Engineer: The binder covers a surface of exposed aromatic rings and charged side chains on a bacterial DUF4262 domain-containing protein.

Target: MGHRANFVIIEDGEASAYVDGWAALGCTFAFAEGPRDAATGARGCEPTDELLPWAFAEAGYLIDHDQRVAIVFGVPDYDPQASDDGGWHAETWAAIEAGPEAFLRQIAPAWSGWTLWWDDRGTDAFADHLAERGITSIAAAPPTDRRSFERVRLDA

Starting minibinder: MSEEEERRERRNRRLEFLFKYLYFRLEDAIEYLDMKGAPTLTADEAEVLAEIVKKMYRVVKRLGDDMSEEIRELVKDAVDMLIDVFEKYQ

Co-folded model of the target and the binder:
């Protein structure tokens, strides 16, 4: 599927990973619901023991309940059906044009007490976090060594 | 500068950022597929490339006449990459 998403949930020192071929559609909307609802959404996807390569994960999020840190990336693409002209809806364009800092500020009330990251390194950022936690149960592809266009932090 | 002109410039910067992101996704996806070494693309792999290209086209169309020379060069480079993909996986 062309809208692949990758998720990682960390709790009590254990990490679980999930993948879905359609979940990239609406991924940032699901993340906006806060840590519990976003984690429930991710757990509804297919379990996996590996991360997608960066180029093949259109969107995703990692939620670390132990540290209250979360990482999100993606394009806010809420509608799998194209508009009449095959483009994005006006709301999608507005979100793209407002950018990730505006997005994090908008959702911050649902994430009170958490450190939020938007990180265009995608699954490479997830792999770095897992390594920092000493978690080796989820395999990662070799990282792309050239790309992180945007990385934004917000302490909610 | 008017408020509307400032908004347009911020919009254009965001769109150019997105295009470059998509361009490097395309480049890395092609490199990954090349290293995988399969003689053909799976349907899912072809769909991923197609979705990236469709989104790149949407961004170019949205920028219109505001598109910078840098982005124009990346468009040319993306077309060259796609021609190479078509030639390799026929």
């Amino acid at each position: 599927m062309g809208h692949r998403a990758n998720f990682v949930i960390i709790e009590d020192g254990e990490a679980s990973a999930y993948v879905d071929g359609w979940a990239a559609l609406g991924c940032t909307f699901a993340f906006a619901e806060g840590p519990r609802d976003a984690a429930t959404g991710a757990r509804g996807c297919e379990p996996t023991d590996e991360l997608l390569p960066w180029a093949f994960a259109e969107a995703g999020y990692l939620i670390d309940h132990d540290q209250r840190v979360a990482i999100v990336f993606g394009v806010p693409d809420y509608d799998p059906q194209a508009s009449d002209d095959g483009g994005w809806h006006a709301e999608t364009w507005a979100a793209i044009e407002a950018g990730p800092e505006a997005f994090l500020r908008q959702i911050a009330p649902a994430w009170s007490g958490w450190t939020l990251w938007w990180d265009d390194r995608g699954t490479d950022a997830f792999a770095d976090h897992l390594a920092e936690r000493g978690i080796t149960s989820i395999a990662a592809a070799p990282p792309t060594d050239r790309r992180s266009f945007e990385r934004v932090r917000l302490d909610a | 500068m008017s408020e509307e002109e400032e908004r347009r410039e911020r919009r254009n910067r965001r769109l150019e950022f997105l295009f470059k992101y998509l361009y490097f996704r395309l480049e890395d996806a092609i490199e990954y597929l090349d290293m995988k070494g399969a003689p053909t693309l799976t349907a899912d792999e072809a769909e991923v490339l197609a979705e990236i290209v469709k989104k790149m086209y949407r961004v170019v169309k949205r920028l219109g006449d505001d598109m910078s020379e840098e982005i124009r060069e990346l468009v040319k480079d993306a077309v060259d990459m796609l021609i190479d993909v078509f030639e390799k996986y026929q």

Analyst: Every structure and binding outcome here is computed, not measured. Mutated positions are the binder's, and the residues they touch are the target's.

Engineer: In helix 2, E47 touches target M1 and G2, V48 meets F56, and K55 pairs with E58 and D77. What does E47H+V48R+K55M do?

Analyst: By the model, binding is far less likely. No reliable pose emerges, perhaps because salt bridges vanish and a charge replaces nonpolar packing.

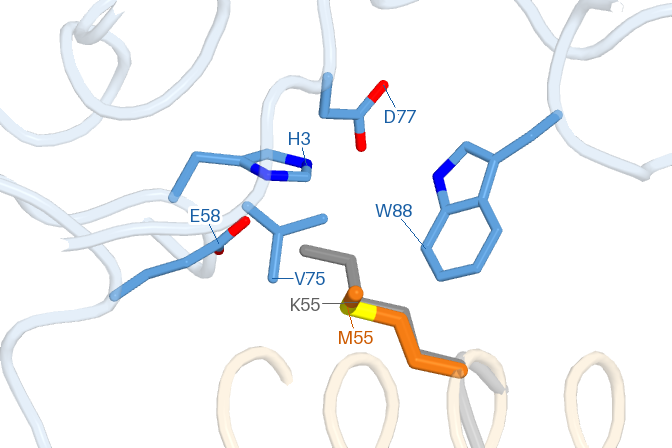
K55M overlaid on the earlier pose near E58 and D77, with the old side chain gray, the new orange and target residues blue. In every panel, a dashed line is a polar contact in that particular model; the text counts only contacts that most of the models share.

Engineer: In helix 1, L18 touches W88 and I96, R25 hydrogen-bonds to A55's backbone, and A29 meets F56. What about L18Y+R25Q+A29S?

Analyst: Expect a much weaker binder. Its placement is uncertain, so contacts cannot identify the cause.

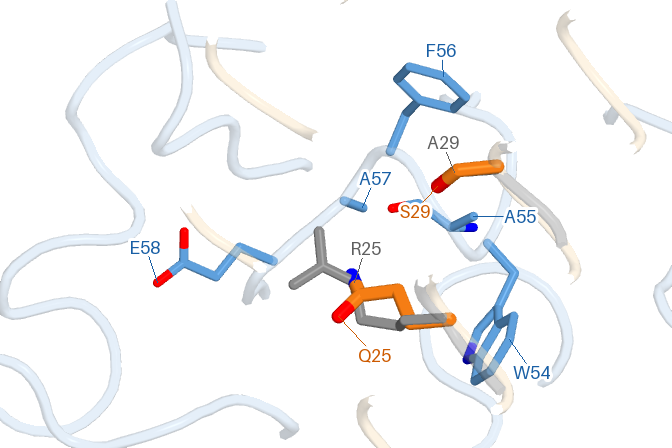
R25Q+A29S overlaid on the earlier pose near target A55 and F56.

Engineer: And R14K+E31Q+R62M? R14 pairs with E150, R62 with E97, and E31 has no steady partner.

Analyst: It is far inferior by the score, with no dependable pose. Losing the arginines may disrupt charge pairing.

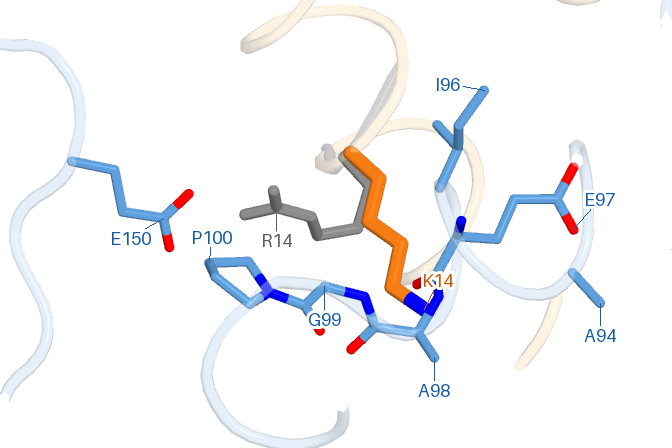
R14K overlaid on the earlier pose near target E97 and E150.

Engineer: R25 lies against W54, E47 against M1 and G2, and R58 against G87, W88 and W93. How does R25K+E47D+R58F fare?

Analyst: This mutant is expected to bind more strongly and becomes the running best. K25 hydrogen-bonds to the W54 and A57 backbones, D47 touches M1, and F58 covers G86, G87, W88 and W93. A ring plausibly suits that tryptophan patch, though no mutation earns sole credit.

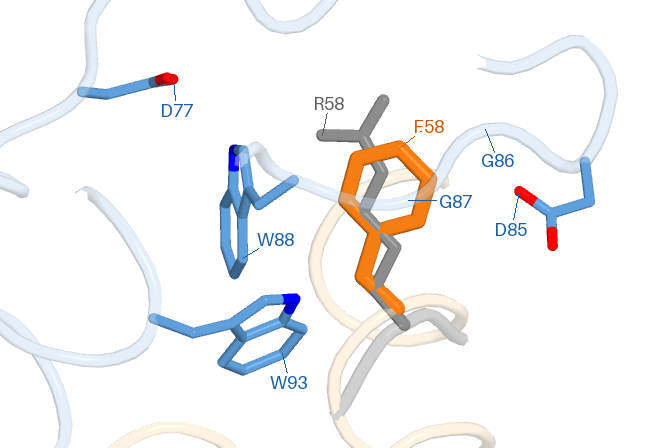
R58F beside target G87, W88 and W93.

Engineer: From there, what about L15I+V48L+R62Q? L15 touches W93, V48 meets F56, and R62 pairs with E97.

Analyst: It is inferior by the score. I15 and L48 keep those partners, but Q62 lacks the salt bridge, and binder A29 and F58 lose F56 and W93 respectively. Any of these losses could contribute.

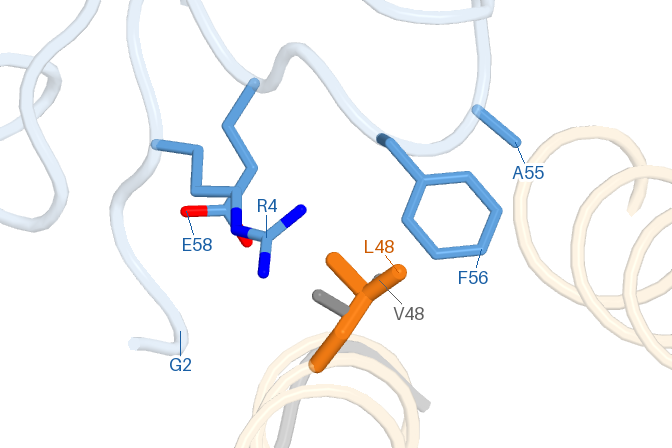
V48L beside target F56.

Engineer: F17 rests on F149 and E150, V48 on F56, and V59 grazes W88 and W93. What follows from F17E+V48Q+V59A?

Analyst: A much weaker binder is predicted. Q48 adds a hydrogen bond to M1's backbone, but E17 and A59 make no lasting contact. Reduced hydrophobic packing probably outweighs the gain.

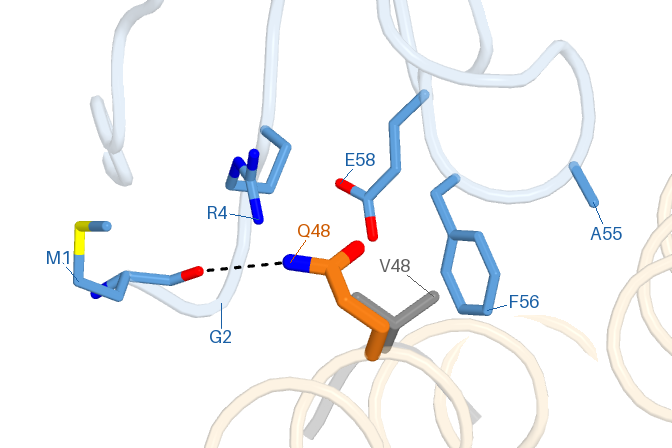
V48Q near target M1, R4 and F56.

Engineer: R11 touches E97, L15 meets W93, and Y21 spans W54, D120 and F149. What about R11H+L15R+Y21I?

Analyst: It is superior by the score, so all three carry forward into the running best. H11 keeps E97, R15 forms a salt bridge with it, and I21 retains D120 and F149. Binder R14 switches from E150 to E101. Better pairing along this acidic stretch may contribute.

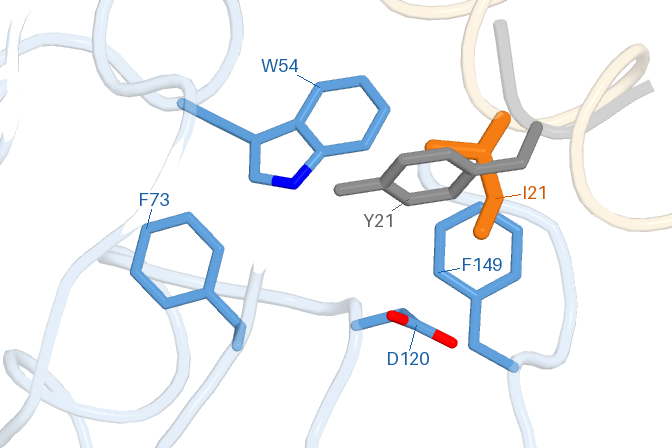
Y21I among target W54, D120 and F149.

Engineer: And L18W+I21Y+F58A? L18 touches W88 and I96, I21 meets D120 and F149, and F58 now covers A82, G86, G87 and W88.

Analyst: The model makes binding far less likely. W18 adds V75 and Y21 regains W54, but A58 only brushes the target. Alanine probably leaves that patch underfilled.

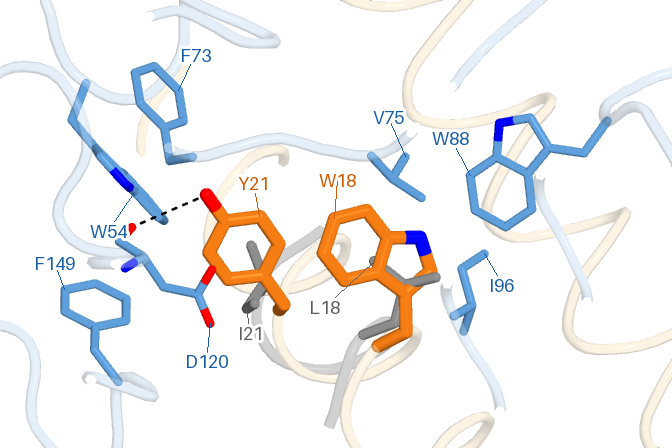
I21Y+L18W near target W54, V75 and W88.

Engineer: L18M+Y32M+F58V revisits two of those sites and changes Y32, which lies on P53 and F56. What happens?

Analyst: It is expected to be a weaker binder. M18 adds V75, M32 keeps both partners, and V58 reaches W93 but loses A82 and G86. The replacements may cover these surfaces less well than rings.

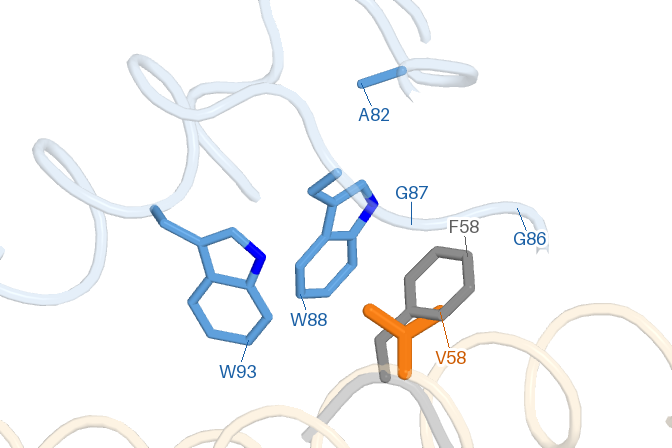
F58V near target G87, W88 and W93.

Engineer: R14 bonds to the E97 and A98 backbones, V59 touches W93, and R62 pairs with E97. What of R14S+V59E+R62F?

Analyst: By the score it is far inferior, and no convincing complex forms. Removing two positive charges and adding a negative one likely clashes with this acidic region.

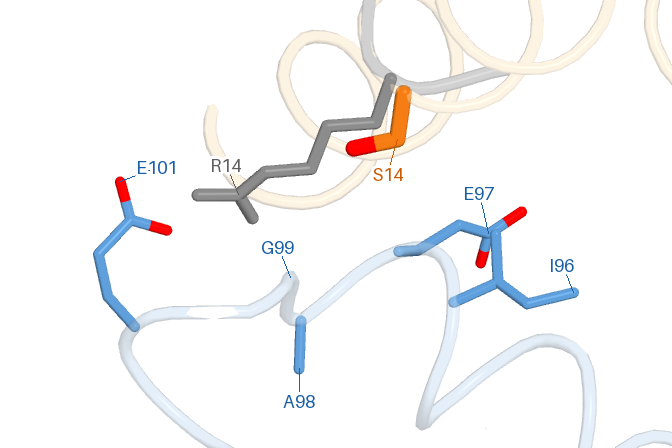
R14S overlaid on the earlier pose near target E97 and E101.

Engineer: R15 pairs with E97, F24 touches W54, R147 and F149, and D28 bonds to T144 and R146. How about R15L+F24E+D28Q?

Analyst: Predicted binding is much weaker. E24 bonds to the R147 and S148 backbones, L15 returns to W93, and Q28 merely rests on W54 and T144. Losing both salt bridges together may be costly.

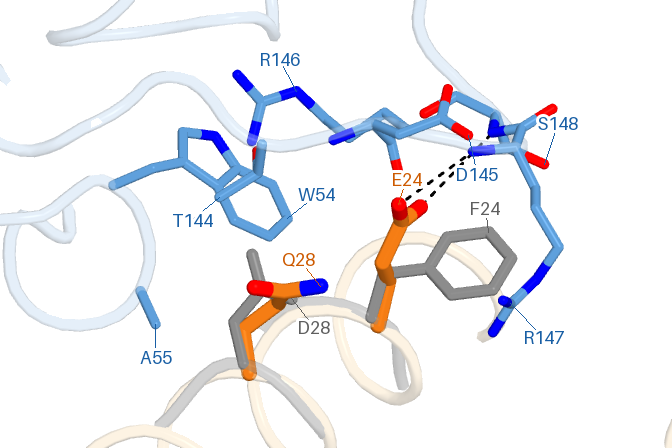
F24E+D28Q near target T144, R146 and R147.

Engineer: F24A+D28S+I52L shrinks two of those residues, both touching W54, and changes I52, which grazes A55. What results?

Analyst: It is about level by the score, and the running best stays. A24 and S28 keep only W54, suggesting that their predecessors' other contacts are dispensable here.

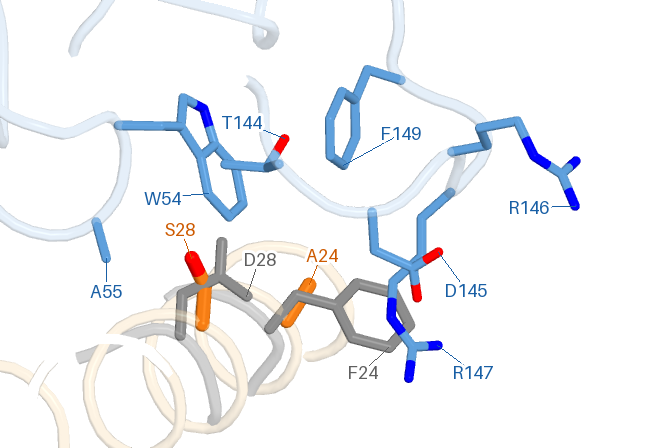
D28S+F24A near target W54, T144 and F149.

Engineer: And D28N+A29V+R62I, where D28 pairs with R146, A29 touches F56, and R62 meets W93 and E97?

Analyst: This mutant is far less likely to bind, by the model. N28 keeps only W54, V29 adds A55, and I62 shifts to Y78. Since serine is tolerated at 28 with the same lone contact, crowding at 29 or losing R62 may matter more.

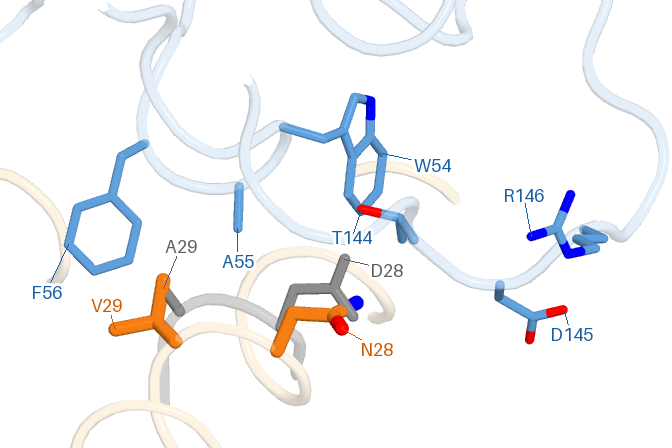
D28N+A29V near target W54, A55 and F56.

Engineer: D28 bonds to T144 and R146, V48 touches F56, and V59 meets W93. What does D28W+V48L+V59I give?

Analyst: A much weaker binder is expected. W28 spreads across P53, W54, A55 and T144, L48 keeps F56, and I59 adds W88, yet binder A29 loses F56. Extra bulk may prevent close seating.

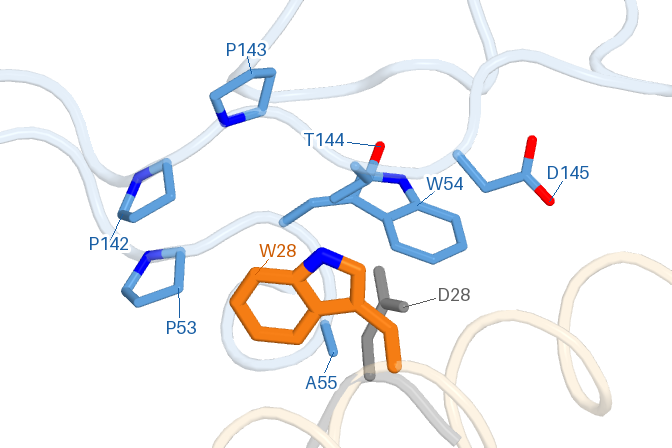
D28W near target P53, W54 and T144.

Engineer: K25 bonds to the W54 and A57 backbones, K55 pairs with E58, and F58 lies against W88. What about K25W+K55L+F58Y?

Analyst: It comes out far inferior by the score, without a trustworthy pose. Neither lysine's replacement can reproduce its charged contacts, a plausible cause.

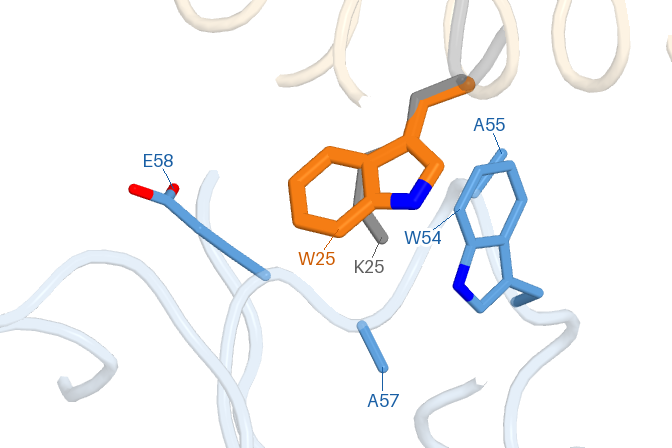
K25W overlaid on the earlier pose near target W54 and A57.

Engineer: And I21Y+F24E+F58L? I21 and F24 both touch F149, while F58 covers the W88 patch.

Analyst: Binding is about equally likely by the model, leaving the running best unchanged. Y21 meets W54 and D120, E24 hydrogen-bonds to R147 and S148, and L58 retains G87 and W88. New polar bonds may offset lost packing.

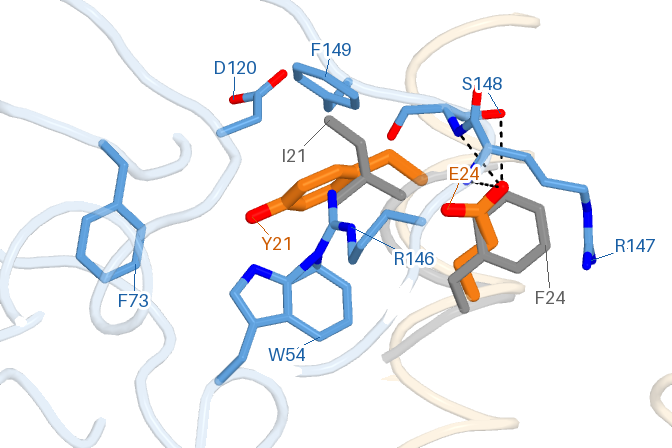
F24E+I21Y near target W54, R147 and S148.

Engineer: Which design is best overall?

Analyst: The one carrying R25K+E47D+R58F and R11H+L15R+Y21I. Its interface is confidently modelled, and it is expected to bind more strongly than the start.

Final design: MSEEEERRERHNRRREFLFKILYFKLEDAIEYLDMKGAPTLTADEADVLAEIVKKMYFVVKRLGDDMSEEIRELVKDAVDMLIDVFEKYQ

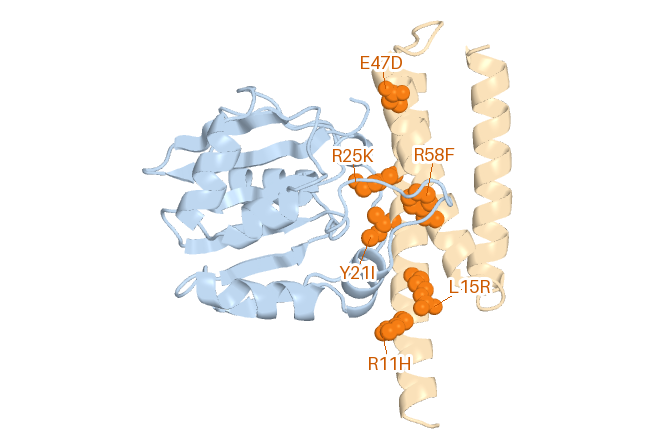
The final complex, with the target pale blue, the binder pale orange and mutated side chains as orange spheres.

Engineer: What does this target want from a binder?

Analyst: Mutations come in groups, so individual preferences are inferred. The predictions favor positive binder residues at 14, 15 and 62 facing target E97 and E101, lysine at 55 for E58, and lysine at 25 for backbone hydrogen bonds. They also favor hydrophobic binder residues: F17 on target F149, L18 and phenylalanine or leucine at 58 on W88, V59 on W93, and compact A29 and V48 on F56.

Binder positions 21 and 24 accept more variety, and 28 tolerates aspartate or serine. Avoid stripping the positive charges, adding bulk at 28, 29 or 48, or shrinking 58 to valine or alanine.